The target is an SRPBCC family protein from Propionibacteriaceae.

Target sequence: MQIYEHTTEIAIEPERLFARLNDVDALTAYMPRHAALAESVSDAWLRVEEPDCTLSWGSDQHYPGSLDVLPTGTGHSQLVVRVSADSDVTAQLLVAVEALRTRAEESQAA

Starting binder sequence: REREYRFSLSVEMEEDDDDGTVSFRFRLKLNGEVFVEVVRVPAEDAEEFRSEDSLYEPRKRLLRRALRRQ

Here is the predicted structure of the unmutated complex.
């Protein structure tokens, strides 16, 4: 098992970005997709820490991960996503992070 | 403000010989409360419905319902 990390910069303020990435609709997209690698998930957890802009998740059977939103000082954020996996998931992680960016930017346009 | 969700999510398939359908029962336990959604499909479509994409949407609907009760 190795940790895979991807960092990207998004032109959205940290608190605003985190709020868009952890609302109910976002959580409903993350929880079943992360667990969808198997027909069932047991003892899974997801934790939202708004003061720290941290979202983390895990289970007894599947890959723990985290999402952190870090300020960059000028109305921008760094989005850091980490995932533990048994195989190389670099490409899948890049796709997932781009989907997160798209979700956050679509909410801004509304 | 810190929020934690503990959950279990599963799907079971049952054949209904009487009307040629297959039932997919989605079960979510979230923080001790149980939520269920059943999707029925014609038996000839059941293998295609077992795809990851087809199972994802009912799981998402079920989870959204459960999270709104939190």
């Amino acid at each position: 098992m190795q940790i895979y990390e991807h960092t990207t910069e998004i032109a959205i303020e940290p608190e605003r970005l985190f709020a868009r990435l952890n609302d109910v609709d976002a959580l409903t997209a993350y929880m079943p997709r992360h667990a969808a690698l198997a027909e069932s998930v047991s003892d899974a957890w997801l934790r939202v820490e708004e003061p720290d802009c941290t979202l983390s998740w895990g289970s007894d059977q599947h890959y723990p991960g985290s999402l952190d939103v870090l300020p960059t000082g000028t109305g921008h954020s760094q989005l850091v996503v980490r995932v533990s996996a048994d195989s190389d998931v670099t490409a899948q992680l890049l796709v997932a992070v781009e989907a997160l960016r798209t979700r956050a930017e679509e909410s801004q346009a509304a | 403000r810190e929020r934690e969700y503990r959950f279990s999510l599963s799907v079971e398939m049952e054949e209904d010989d009487d009307d040629g359908t297959v039932s997919f029962r989605f079960r979510l336990k979230l923080n001790g409360e149980v939520f269920v959604e059943v999707v029925r499909v014609p038996a000839e479509d059941a293998e295609e419905f077992r795809s990851e994409d087809s199972l994802y949407e009912p799981r998402k609907r079920l989870l959204r319902r459960a999270l709104r009760r939190q």

All structures here are computed, and each reported effect rests on a prediction model's judgement of the interface rather than on measurement.

The first candidate, Glu52→Gln/Leu67→Ile, is about as likely to bind as the starting binder, by the model. Both edits lie in the binder's second helix. Residue 52 only grazes the target in either form, while Ile67 keeps leucine's contact with target Leu27 and adds Val24. This greasy patch seems to accept either isomer, and the starting binder remains the current lead.

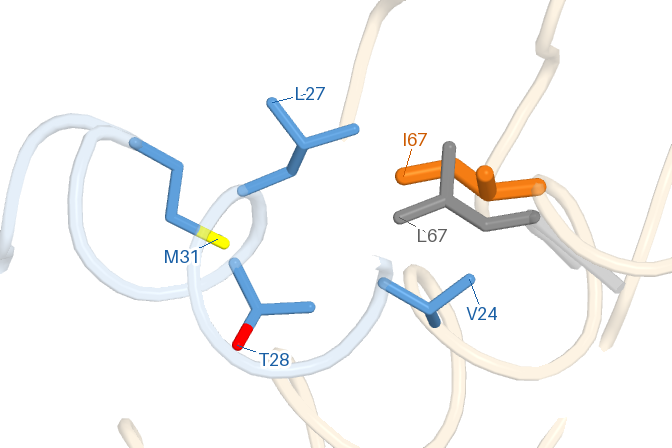
Leu67→Ile beside target Val24, Leu27, Thr28 and Met31, with the old side chain gray, the new one orange and target residues blue. Each close-up shows one of several predicted models, with close polar atoms joined by dashes; the text goes by what most predictions agree on, which may be fewer bonds.

Phe7→Tyr/Ser8→Leu/Leu67→Trp makes binding far less likely in the model, and is dropped. In the current lead, Phe7 of the first strand rests against target Met31, Ala44 and Trp45, while Ser8 makes little contact. An added hydroxyl at 7 or a bulky ring at 67 could crowd these nonpolar sites, but the candidate has no reliable pose to show it.

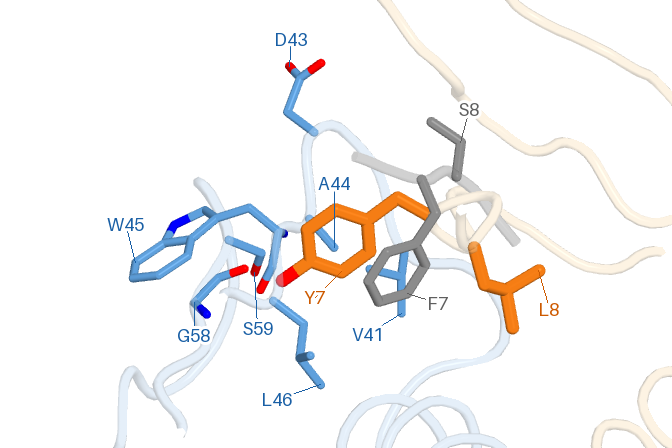
Phe7→Tyr/Ser8→Leu laid onto the earlier pose, with target Val41, Asp43, Ala44, Trp45 and Leu46 among the residues drawn.

With Arg1→Ser/Glu4→Asn/Leu9→Phe, the model finds binding more likely. At the binder's tip, Ser1 keeps the backbone hydrogen bond to target Glu50 and adds another hydrogen bond to it. Along the first strand, Asn4 settles against target Arg47, which glutamate only brushed. Leu9 was held by a backbone hydrogen bond to target Val41, whereas Phe9 lays its ring against Pro32 and Ala35. Filling space beside this target loop plausibly helps, though the edits share the credit. All three are carried forward.

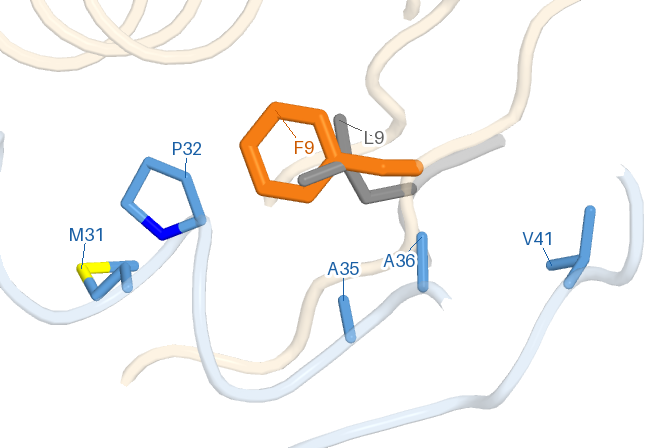
Leu9→Phe near target Met31, Pro32, Ala35, Ala36 and Val41.

The candidate Glu2→Ile/Arg59→Gln is more likely to bind, by the model, and becomes the current lead. Glu2 formed a salt bridge with target Arg47, but in the starting structure it also sat near the like-charged Glu49. Ile2 gives up the bridge and packs against Glu49. In the second helix, Arg59 leaned on target Pro32, whereas Gln59 hydrogen-bonds to the backbone of Pro32 and His34 and touches Arg33. A neutral amide may suit a loop that offers backbone partners and already carries a positive charge.

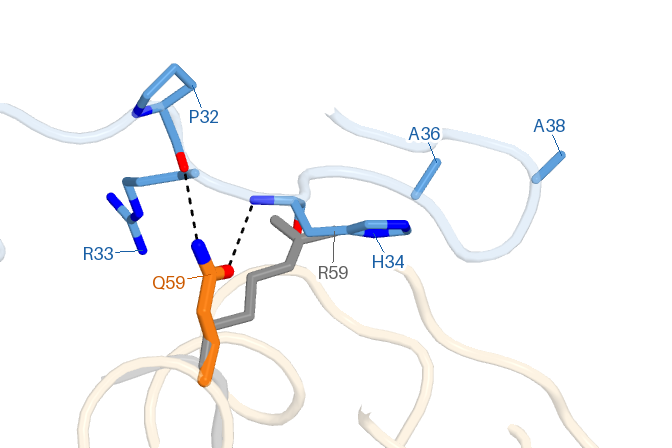
Arg59→Gln with target Pro32, Arg33, His34, Ala36 and Ala38.

Next comes Tyr56→Asp/Arg68→Tyr, which raises the predicted likelihood of binding. Both positions are in the second helix. Tyr56 simply lay against target Arg33, but Asp56 forms a salt bridge with it, as binder Glu52 loses its own. Tyr68 stays on target Val24 and replaces arginine's salt bridge to Asp25 with a hydrogen bond. Binder Phe9 also gains contact with target Arg33 and Val41. Charge pairing at 56 is one plausible contributor, and both edits are kept.

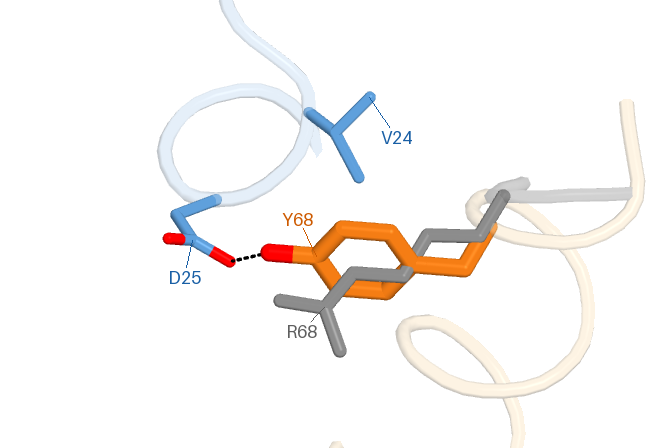
Arg68→Tyr beside target Val24 and Asp25.

By the model, Ser1→Asn/Glu52→Ile/Leu63→Met is less likely to bind than the current lead. Asn1 retains the backbone bond to target Glu50 but loses serine's additional hydrogen bond. Residue 52 touches target Ala35 either way. In the second helix, Met63 stays on target Met31 but trades Thr28 for Arg33, and binder Phe9 loses Arg33 and Val41. The longer side chain may disturb packing around the loop, and the candidate is set aside.

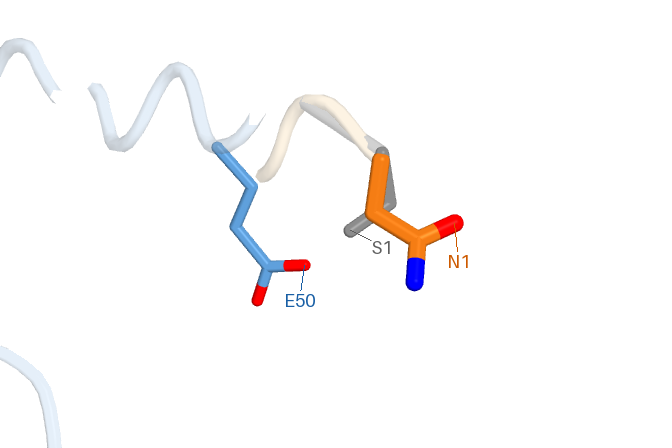
Ser1→Asn next to target Glu50.

For Arg3→Tyr/Tyr5→Lys/Glu52→Leu, binding is predicted to be far less likely, so the current lead stands. No dependable complex emerges, leaving only the old contacts as a guide. Binder Arg3 forms a salt bridge with target Glu50 and a hydrogen bond with Asn22, while Tyr5 covers Leu27 and Leu46. The edits remove a paired charge and put a new one against hydrocarbon, and either change could unsettle the first strand.

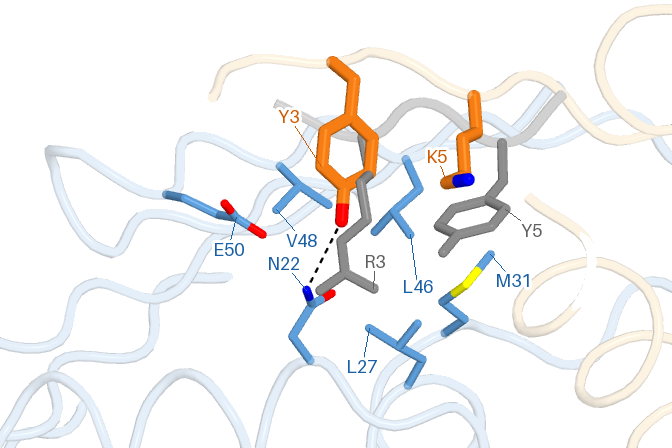
Arg3→Tyr/Tyr5→Lys with target Asn22, Leu27, Met31, Leu46, Val48 and Glu50.

Ile2→Trp/Leu55→Met leaves the binder less likely to bind in the model and is not adopted. Ile2 spans target Arg47 and Glu49, but the larger tryptophan shifts to Glu49 and Pro51. In the second helix, Leu55 sits against target Ala36 and Leu37, which methionine only skims. The branched side chains appear to fit these spots more closely.

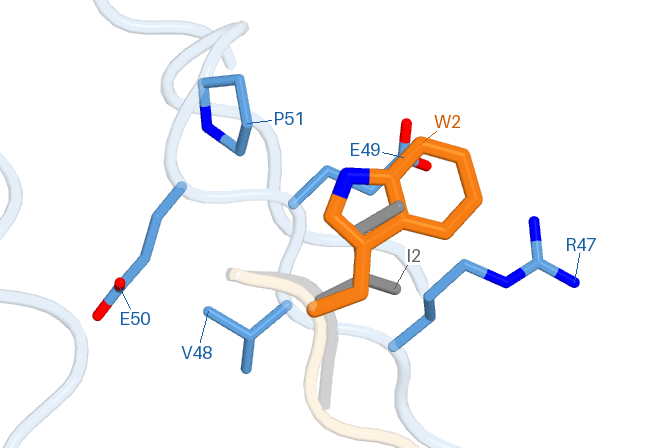
Ile2→Trp along target Arg47, Val48, Glu49, Glu50 and Pro51.

The model rates Ile2→Phe/Tyr5→Met/Met13→Leu, all in the first strand, as far less likely to bind. Phe2 keeps isoleucine's partners, and Leu13 makes firmer contact with target Leu37. Met5, however, holds on to target Leu46 while losing Leu27, and binder Arg3 and Asn4 lose their polar links to target Glu50 and Arg47. Together with the lysine result, this suggests that the ring at 5 helps seat the strand. The current lead is unchanged.

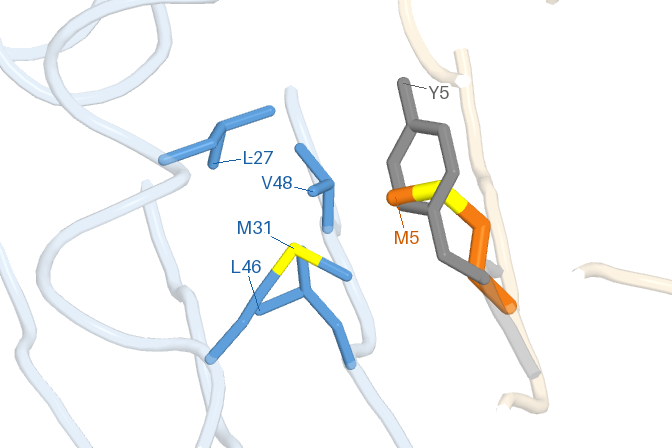
Tyr5→Met among target Leu27, Met31, Leu46 and Val48.

Ser8→Trp/Leu67→Met lowers the modelled likelihood of binding. Trp8 reaches target Ser40 and Ser42, where serine made little contact, and Met67 touches target Leu27 and Met31 just as leucine did. Elsewhere, binder Ile2, Phe9 and Val11 lose packing against target Arg47, Val41 and His34, respectively, while other contacts form. These mixed changes give no clear cause, and neither edit is kept.

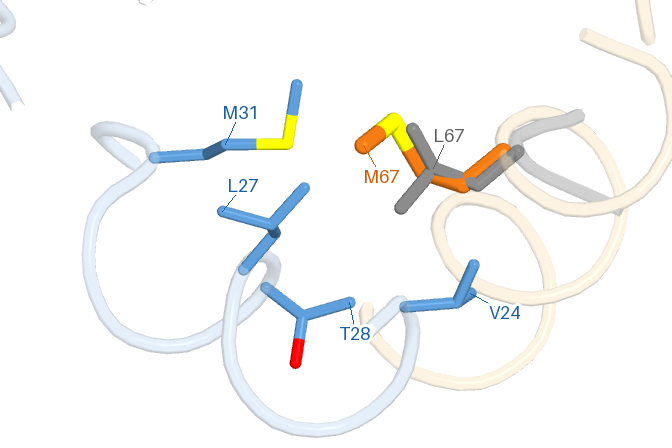
Leu67→Met facing target Val24, Leu27, Thr28 and Met31.

The pair Val11→Ile/Lys60→Val is more likely to bind, according to the model, and gives the new current lead. The partners stay the same: target His34 and Leu37 for strand residue 11, and Arg33 for helix residue 60. Isoleucine's extra carbon may fill its site better, and valine removes a positive charge from beside an arginine. Binder Phe9 also gains contact with target His34.

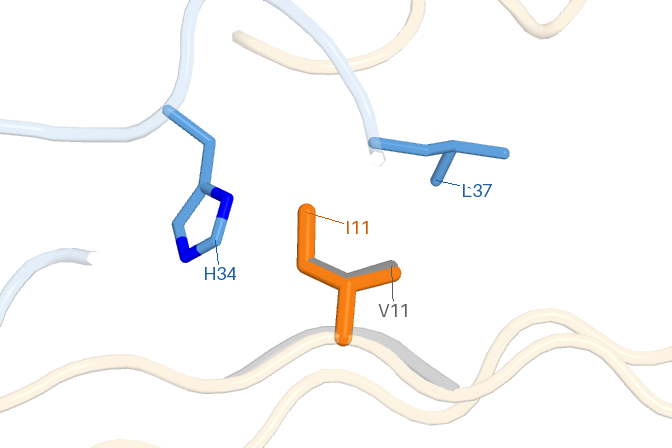
Val11→Ile against target His34 and Leu37.

With Ser8→Trp/Phe9→Lys, the candidate is far less likely to bind by the model and is discarded. It has no trustworthy pose. In the current lead, Phe9 nestles among target Arg33, His34 and Val41, with backbone hydrogen bonds to the latter two. Lysine would remove the ring and bring positive charge near Arg33. Since Trp8 appeared earlier without abolishing the pose, Lys9 is the likelier cause.

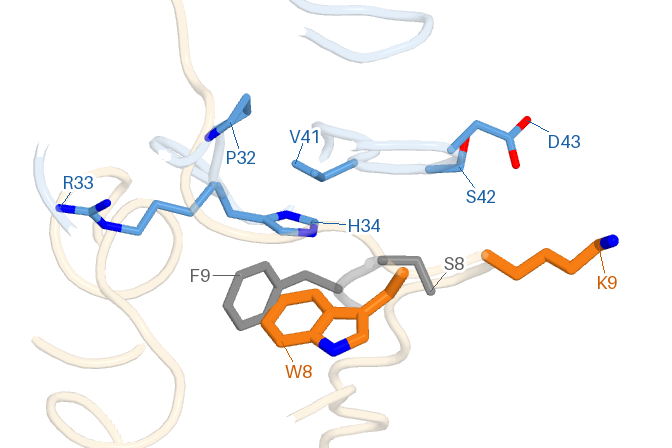
Ser8→Trp/Phe9→Lys laid onto the earlier pose, with target Pro32, Arg33, His34, Val41, Ser42 and Asp43.

Binding becomes less likely in the model with Arg50→Lys/Leu63→Phe, which is also left behind. Residue 50, in the first helix, touches target Leu37 in both forms. Phe63 repeats the behaviour of Met63, leaving target Thr28 for Arg33 while binder Phe9 loses Arg33 and Val41. The recurrence suggests that leucine fits here without displacing its neighbours.

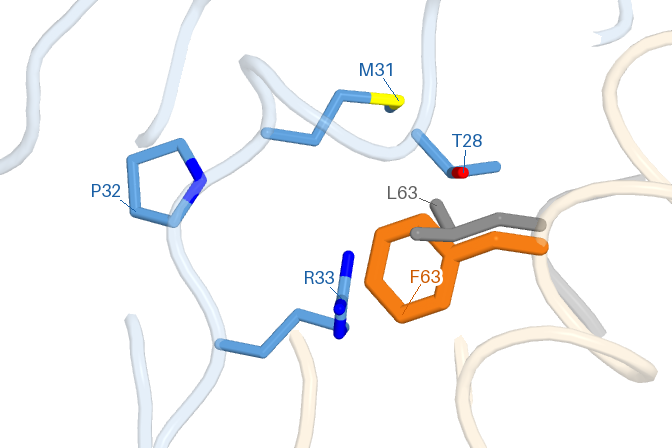
Leu63→Phe near target Thr28, Met31, Pro32 and Arg33.

Phe7→Met/Arg50→Leu is predicted to be less likely to bind, and the current lead holds. Met7 preserves the backbone bond to target Ala44 and most of the ring's packing, but misses Pro32. Leu50 still touches target Leu37, although binder Phe24 no longer does, and Phe9 again loses target Arg33 and Val41. A flexible chain at 7 may support the loop less well than a flat ring.

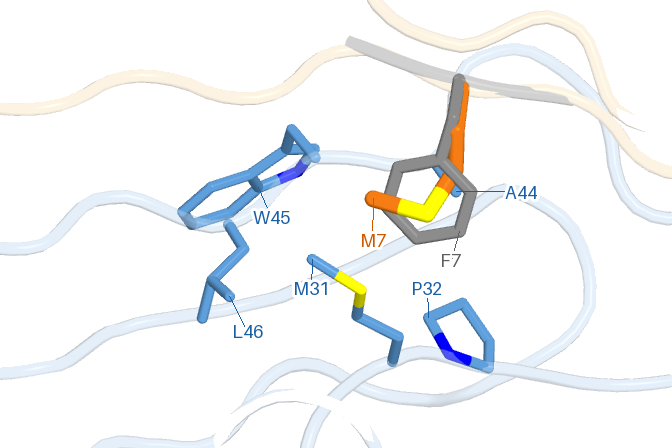
Phe7→Met with target Met31, Pro32, Ala44, Trp45 and Leu46.

The model judges Ser10→Met/Leu63→Arg far less likely to bind, and neither edit goes forward. The candidate cannot be placed with confidence. Ser10, in the first strand, only brushes target His34, whereas Leu63 sits against Thr28 and Met31. Arginine there would bring charge to a largely nonpolar site near target Arg33, making it the more plausible culprit.

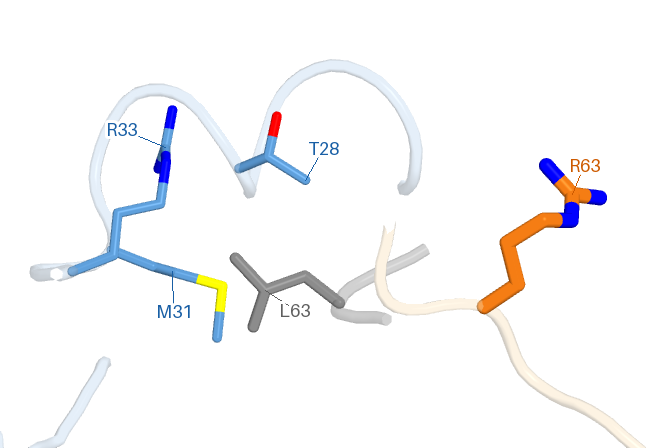
Leu63→Arg laid onto the earlier pose, beside target Thr28, Met31 and Arg33.

Ile2→Val/Leu67→Phe yields a candidate that is less likely to bind, by the model. Val2 keeps target Arg47 and Glu49. Phe67 spreads beyond target Leu27 and Met31 to Val24, Thr28 and Leu46, but neighbouring binder Tyr68 loses its hydrogen bond to target Asp25, and binder Glu52 leaves Ala35. The ring may nudge the helix out of position, so wider contact need not mean better fit. The edits are not retained.

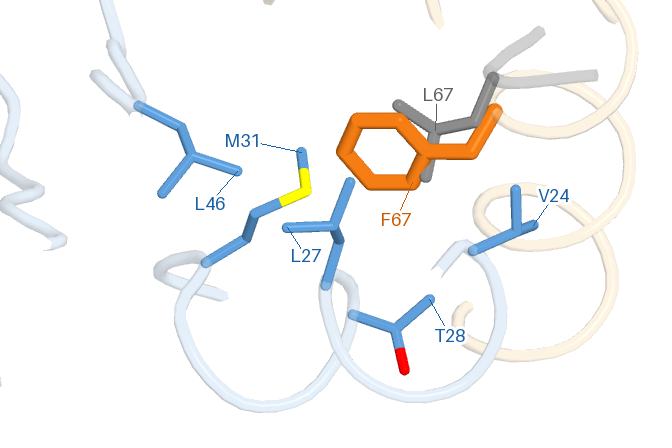
Leu67→Phe among target Val24, Leu27, Thr28, Met31 and Leu46.

The best design overall is therefore the current lead, carrying Arg1→Ser/Glu2→Ile/Glu4→Asn/Leu9→Phe/Val11→Ile/Tyr56→Asp/Arg59→Gln/Lys60→Val/Arg68→Tyr. It has a confidently predicted interface and, by the model, is far more likely to bind than the starting binder.

Final binder sequence: SIRNYRFSFSIEMEEDDDDGTVSFRFRLKLNGEVFVEVVRVPAEDAEEFRSEDSLDEPQVRLLRRALYRQ

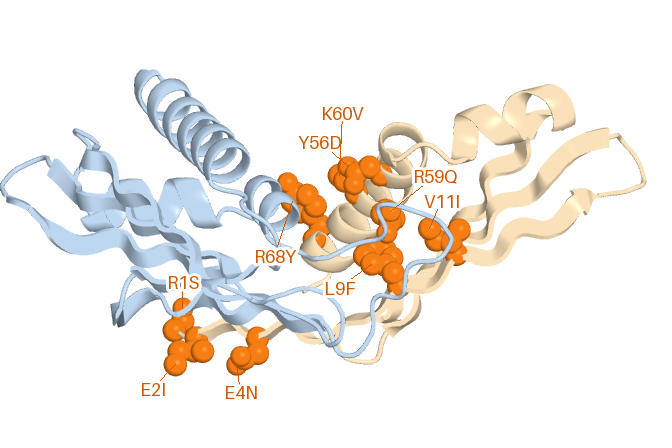
The whole final complex, with the target pale blue, the binder pale orange and side chains that differ from the start as orange spheres.

For this target, the predictions favor a binder strand that pairs backbone to backbone with the exposed strand running from target Ala44 to Val48. On the binder, that means aromatic rings at 5, 7 and 9, isoleucine at 2 and 11, and Ser1 and Arg3 to engage target Glu50. The accompanying helix does best with Asp56, Gln59 and Val60 around target Arg33, leucine at 55 and 63, leucine or isoleucine at 67, and Tyr68 against target Val24 and Asp25. Because edits came in groups, these preferences are inferences. The predictions argue against positive charge at binder positions 5, 9 and 63, against replacing the strand's rings with flexible chains, and against bulky aromatics at 2, 63 and 67.